Q: The target is the protein archease from Methanobacteriaceae.

Target sequence: MKNENKTYEYFDVTADIGICAYGKTIEKSFQNAALATFEIITDIKDVKPKLEKQIKIQSEDLQALLYDWITELIILLEAEQFISKEYILKITKVDKGYELEATLNGELYDTMIHSYKTEVKAITYHKMEIKKDGCGYKLQFILDL

Starting minibinder: MTEEELLELLDKYEKKGARTALTKIIRKVYPGVSHKEQYEIAEKYRNSSVSEIKEAAIKRLSQ

A model of the two together, with the target as the first chain:
Amino acid sequence: MKNENKTYEYFDVTADIGICAYGKTIEKSFQNAALATFEIITDIKDVKPKLEKQIKIQSEDLQALLYDWITELIILLEAEQFISKEYILKITKVDKGYELEATLNGELYDTMIHSYKTEVKAITYHKMEIKKDGCGYKLQFILDL
Amino acid sequence: MTEEELLELLDKYEKKGARTALTKIIRKVYPGVSHKEQYEIAEKYRNSSVSEIKEAAIKRLSQ
């Protein structure tokens, strides 16, 4: 069993960045995908859970759900300057695919507090994989920088 | 969605500089295709101006 204690890791893709996010549950792996994404953008340790937001997403399959999950978080950053740090997630299979309900805790991006490392423009379907092995999940995806 | 709803969303996200949200909005005007097909359509607008995205989305709604 490789990297059983890892939450996420990065792999190089020309000009972009790849993520492998892990979790014993699908919800945990989605949390870790979000953390990996925001760690590219800023030092997540400096983000405090001062504000709460709730979102609900429904997608036709788990890959679409992962795409929409990361996209929604990027939209919150771009449109509302919100950086999420803590997550309460529930993912449920529904008739038309999957539903994700999340409570996000974080704060507004402030250049006086939060570092700026790298812009993330989007998640892509390129090399996207969702695997369940042993007793856990692995999410692989690439972010456009 | 109505054209008025679309224009409100486009204006909201344009003022906030939300490029990703604008391309997500263009996907909403193609509801009859798969998510991956919507992604491929949105990728055509990856480098488009905000006005080009608005024009394309409005044109699609009129069909």

All structures and binding effects here are computed, not measured.

Is the binder's R19→A variant predicted to be worse at binding than the starting design, our initial reference?

A: Yes, it is predicted to be worse. R19, in binder helix 2, hydrogen-bonds to target E78 through its backbone. Alanine could in principle keep that bond, yet the variant cannot be placed reliably on the target, so the arginine side chain may contribute something this contact does not reveal. R19 stays.

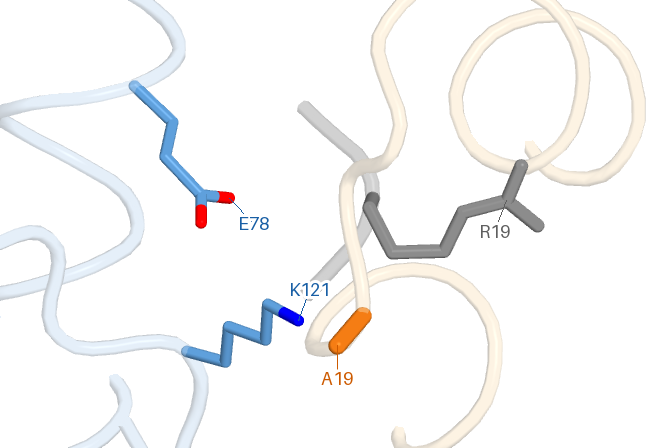
R19→A near target E78 and K121, with the old side chain in gray, the new one in orange and target residues in blue. In every panel, a dashed line is a polar contact in that particular model; the text follows the consensus of the predictions, so the two can differ.

Q: What would you expect K36→I to do to the strength of binding, if anything?

A: Probably weaken it, according to the prediction. K36, in binder helix 3, only grazes target Y125, and with isoleucine no dependable binding arrangement emerges. The lysine's reach or positive charge may matter more than so light a contact suggests. The reference is unchanged.

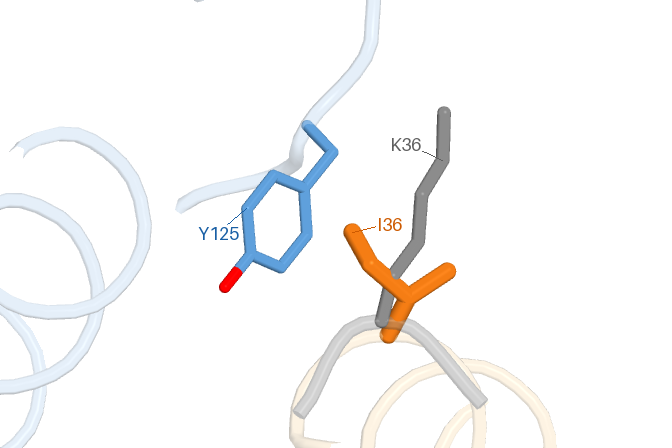
K36→I beside target Y125.

Q: After K36→V, does the binder bind more or less avidly?

A: Less avidly, the prediction suggests. Valine replaces the lysine that brushes target Y125, and the binder's position becomes uncertain. Like isoleucine, valine is uncharged and branches close to the backbone, which may make it a poor substitute for a long, flexible side chain in this helix.

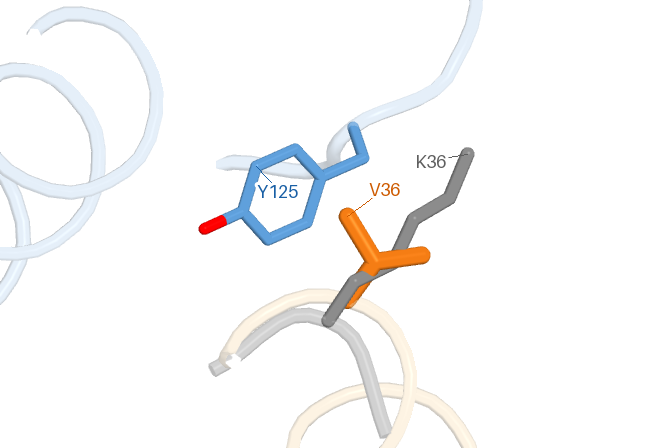
K36→V beside target Y125.

Q: Is the A18→M design worse at binding than the reference?

A: Yes, its computed binding is worse. A18, in the loop between binder helices 1 and 2, nestles against target E78 and A79. The methionine design has no clear placement, perhaps because this close approach leaves little room for a longer side chain. Alanine is kept.

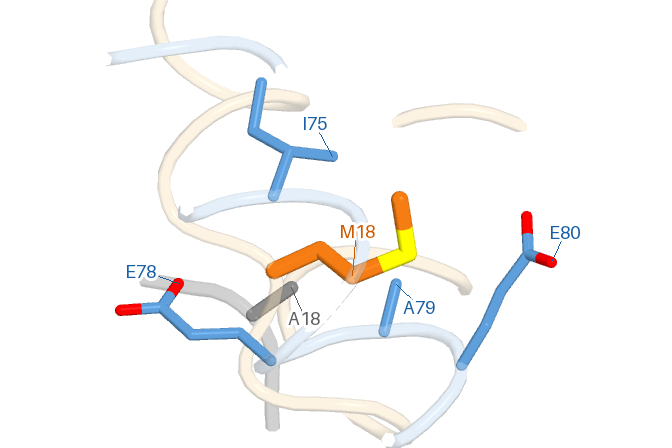
A18→M laid onto the earlier design's pose, with target I75, E78, A79 and E80.

Q: What effect would you expect from H35→Y?

A: Weaker predicted binding. H35, in binder helix 3, lies against target E60, A64, Y67, D68 and Y125. Its backbone hydrogen-bonds to E60, and its side chain to D68 and Y125. With tyrosine, the complex cannot be modelled with confidence. The larger ring probably cannot reproduce histidine's fit or the bonding geometry of its ring nitrogens, and the starting design remains the reference.

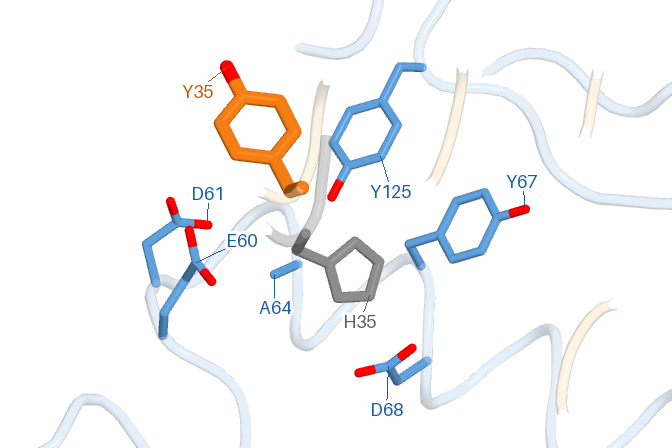
H35→Y laid onto the earlier design's pose, among target E60, A64, Y67, D68 and Y125.

Q: After T23→I, is binding more or less avid?

A: Far more avid, by prediction, and this design becomes the reference. Neither threonine nor isoleucine at this position in binder helix 2 touches the target consistently, so contacts do not explain the gain. Isoleucine is more hydrophobic and generally suits a helix better, so it may stabilize the binder's own fold.

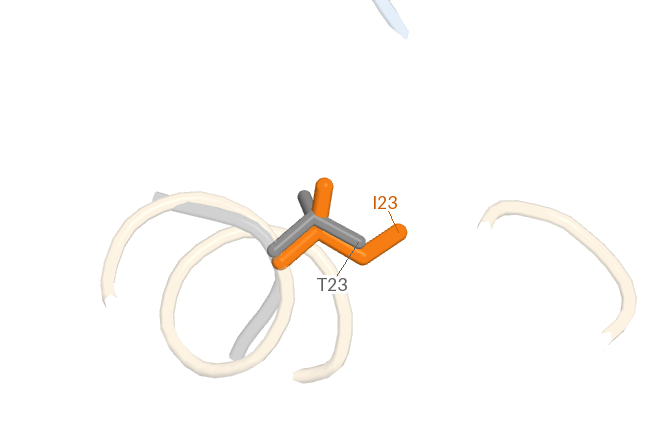
T23→I, with no target residue close enough to be drawn.

Q: Is K12→I, added to T23→I, worse at binding than that reference?

A: Yes, it is predicted to be far worse. K12, in binder helix 1, has no lasting target contact, whereas isoleucine rests on target A79 and the binder shifts. Binder K16 gains a hydrogen bond to the backbone of target E78, binder R19 and target K121 bond backbone to backbone, and binder T20 meets target T71.

However, binder K16 and A18 both come away from target A79, and binder R19 loses its backbone bond to target E78. The new hydrophobic contact seems to displace a more favorable arrangement, and the mutation is dropped.

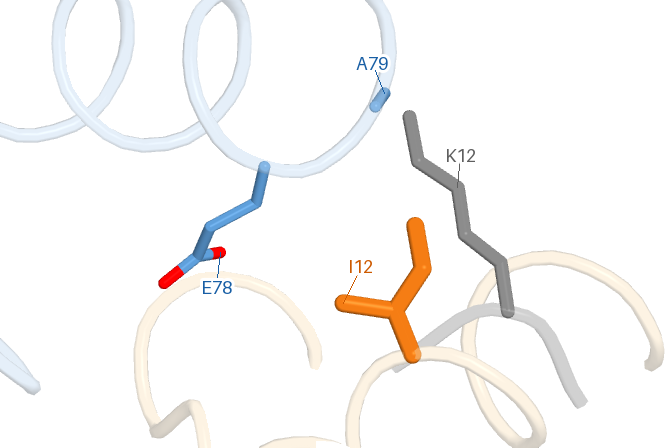
K12→I near target E78 and A79, with the old binder laid onto the new pose.

Q: What would you expect K24→Y to do to binding?

A: The prediction is that it weakens it. K24, in binder helix 2, forms a salt bridge with target E72. Tyrosine gives that up and leans on target T71 instead, which apparently does not make up for the lost charge pairing. Lysine stays.

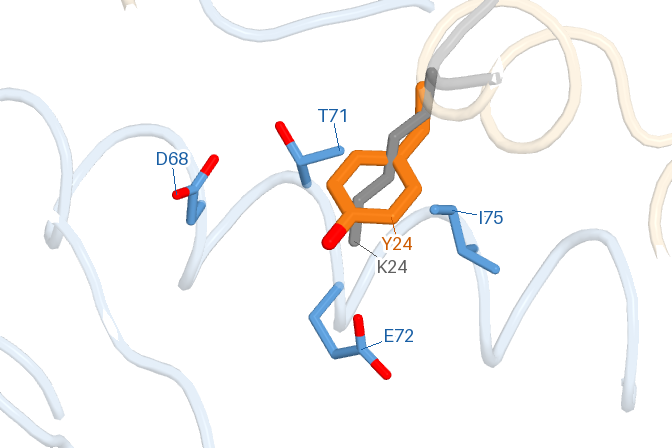
K24→Y with target D68, T71, E72 and I75.

Q: With R27→K, does the binder hold the target more or less tightly?

A: Much less tightly, as modelled, so arginine is retained. Both residues form a salt bridge from binder helix 2 to target D68, and binder K24 even gains a contact with target I75. The contacts therefore leave the loss unexplained, although arginine's broad, flat charged group may pair with aspartate in a way lysine cannot.

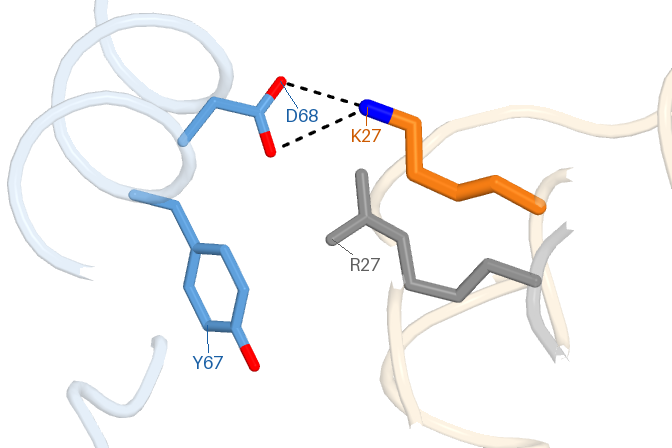
R27→K beside target Y67 and D68.

Q: Does the S34→A design bind worse than the reference?

A: Yes, it is expected to. S34, in the loop before binder helix 3, just brushes target E60, as does alanine, and binder R46 gains a contact with target D144. None of this accounts for the decline. A serine hydroxyl can cap the start of a helix, so it may help position the neighboring binder H35.

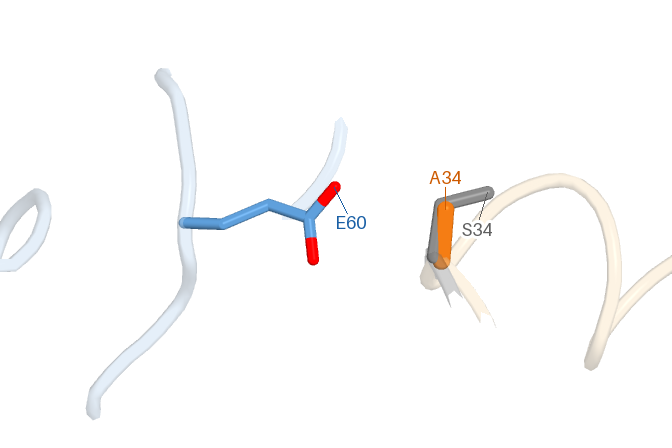
S34→A near target E60.

Q: How would you expect K36→E to affect binding strength?

A: It is predicted to weaken binding greatly. The light contact with target Y125 disappears, and binder H35 loses its hydrogen bonds to target E60 and D68 and its contact with target Y67. Binder K16 gains a hydrogen bond to the backbone of target A79, and binder K24 meets target I75, apparently without compensating. A negative charge may unsettle H35 on this acidic surface. Together with isoleucine and valine, this suggests that lysine's charge or reach is useful here.

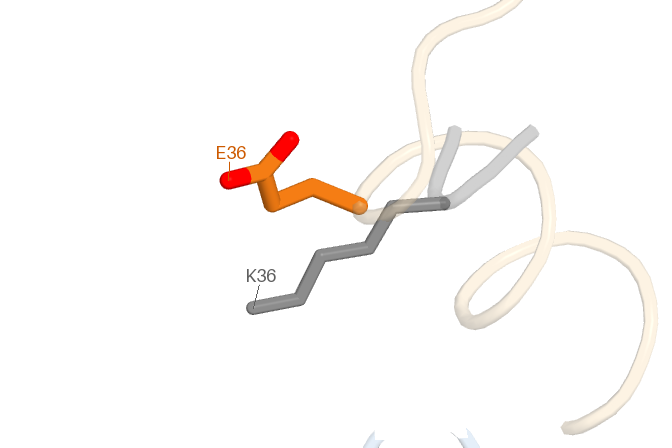
K36→E, with the old binder laid onto the new pose and no target residue near enough to be drawn.

Q: After T20→S, does the binder bind more or less avidly?

A: Far more avidly, the prediction says, and T20→S joins T23→I in the reference. T20, in binder helix 2, hydrogen-bonds to target E78 through both backbone and side chain, and also to the backbone of target K121. Serine keeps these bonds but gives up threonine's contacts with target I74 and I75, while binder K24 settles against I75. Removing the methyl group may relieve crowding while preserving the useful hydroxyl.

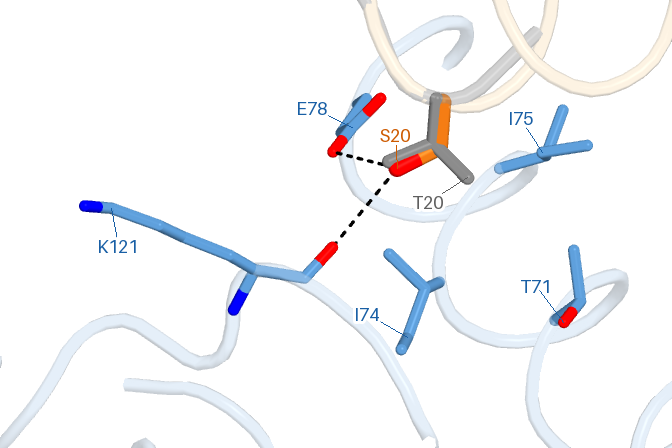
T20→S among target T71, I74, I75, E78 and K121.

Q: Is the R46→Y design worse at binding than this new reference?

A: Yes, far worse in the prediction. In the reference, R46 of binder helix 3 only skims target Y67, K121 and A122, yet tyrosine leaves the binder without a reliable placement. R46 forms a salt bridge with target D144 in the starting design, so its charge may still help near that residue.

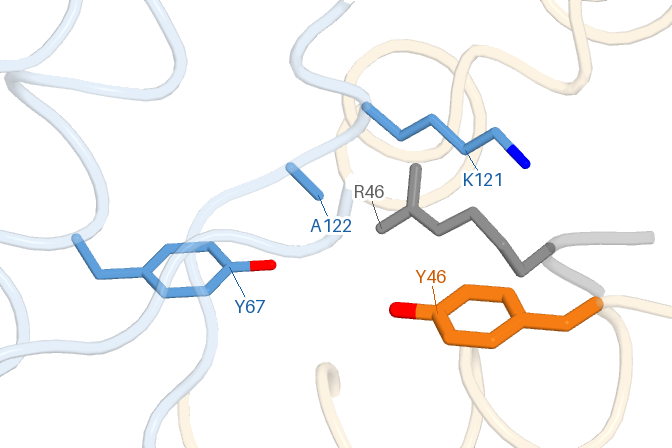
R46→Y near target Y67, K121 and A122.

Q: What would you expect R46→F to do?

A: Weaken binding greatly, as computed. Arginine's glancing contacts with target Y67, K121 and A122 again give way to an uncertain complex. Since the ring fares badly with or without a hydroxyl, the likelier problem is lost charge or added rigid bulk. R46 stays.

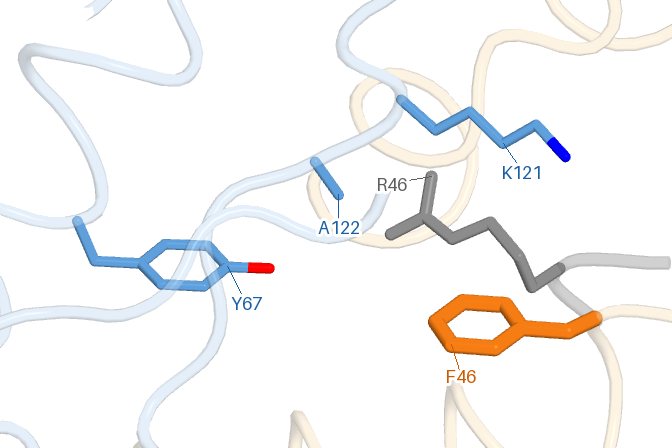
R46→F near target Y67, K121 and A122.

Q: Does S34→E make binding more or less avid?

A: Much less avid, by prediction. Where serine lightly touches target E60, glutamate brings a negative charge close to another, and repulsion is a plausible cause. Like alanine, it also removes the hydroxyl that may cap binder helix 3. Serine is kept.

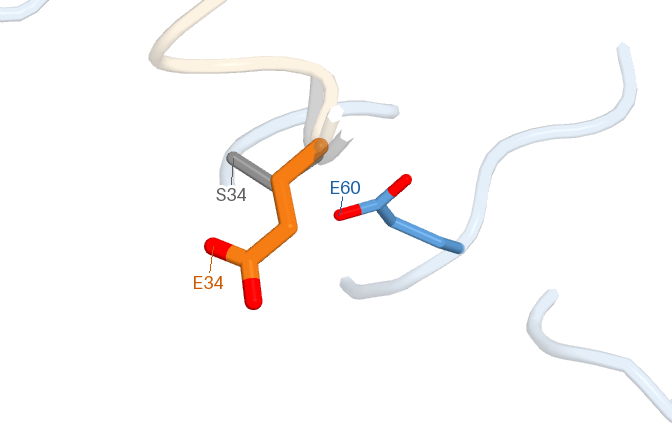
S34→E near target E60.

Q: Is E43→M worse for binding than the reference?

A: Yes, predicted binding is far worse. E43, in binder helix 3, sits near the similarly charged target D144. Methionine removes that apparent repulsion and makes no persistent target contact, so the interface offers no explanation. The glutamate might support its own helix, perhaps by pairing with binder R46 a turn away.

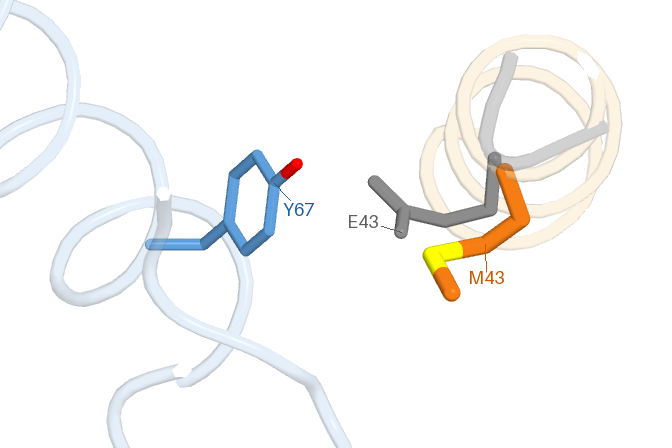
E43→M near target Y67.

Q: What change in binding, if any, would you expect from G17→D?

A: A large predicted loss. G17, in the loop after binder helix 1, grazes target E78, while aspartate has no stable target contact. The loss comes despite a new hydrogen bond from binder K16 to the backbone of target A79 and a salt bridge from binder R46 to target D144. The turn may need backbone angles that favor glycine, or the acidic target may disfavor another negative charge.

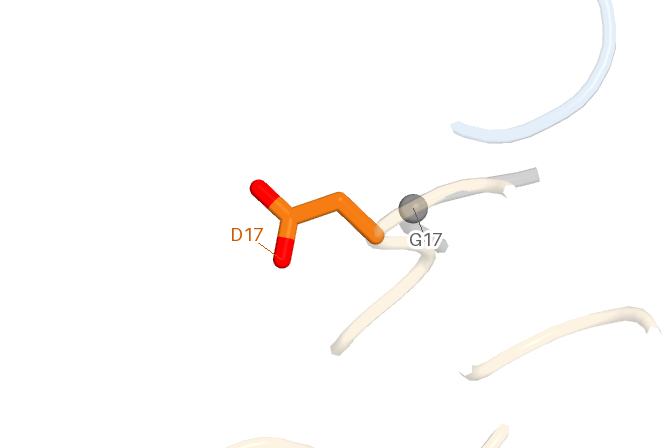
G17→D, with no target residue close enough to be drawn.

Q: After K24→F, does the binder bind more or less avidly?

A: Far less avidly, as modelled, so the reference stands. Phenylalanine keeps lysine's contact with target I75 but loses the salt bridge to target E72. As with tyrosine, an aromatic contact seems unable to replace the charge pair.

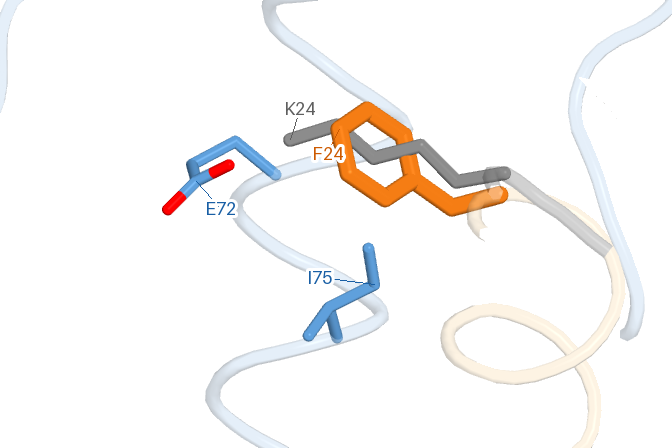
K24→F beside target E72 and I75.

Q: Which design is best overall?

A: The one carrying T20→S/T23→I. It is predicted to bind far better than the starting design, and its interface is modelled with confidence.

Its sequence: MTEEELLELLDKYEKKGARSALIKIIRKVYPGVSHKEQYEIAEKYRNSSVSEIKEAAIKRLSQ

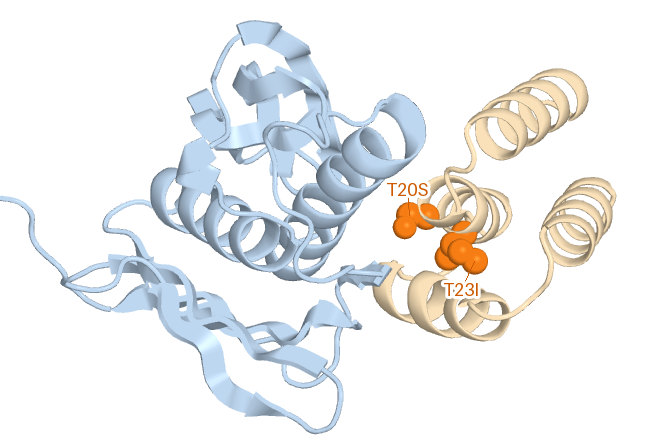
The whole final complex, with the target in pale blue, the binder in pale orange and the T20→S/T23→I side chains as orange spheres.

Q: What does this target want from a binder?

A: The predictions favor positive charges and hydrogen-bond donors facing its acidic residues. On binder helix 2, that means a small hydroxyl at S20 for target E78 and the K121 backbone, lysine at 24 for target E72, and specifically arginine at 27 for target D68. Binder A21 and K24 cover target I75, while binder Y13, K16 and A18 gather around target A79.

On binder helix 3, H35 bonds to target E60, D68 and Y125, binder K36 rests on target Y125, and the ring of binder Y39 lies against target Y67, T124 and Y125. The predictions also favor isoleucine at binder position 23, and keeping G17, R19, S34, E43 and R46, even though those side chains make little or no direct contact.

They disfavor acidic residues at binder positions 17, 34 and 36, aromatic rings in place of K24 or R46, branched hydrophobic residues at 12 or 36, and extra bulk at 18 or 35. Added contacts alone are a poor guide: the predicted gains come from trimming an interface side chain and from changing a residue that has no consistent contact with the target.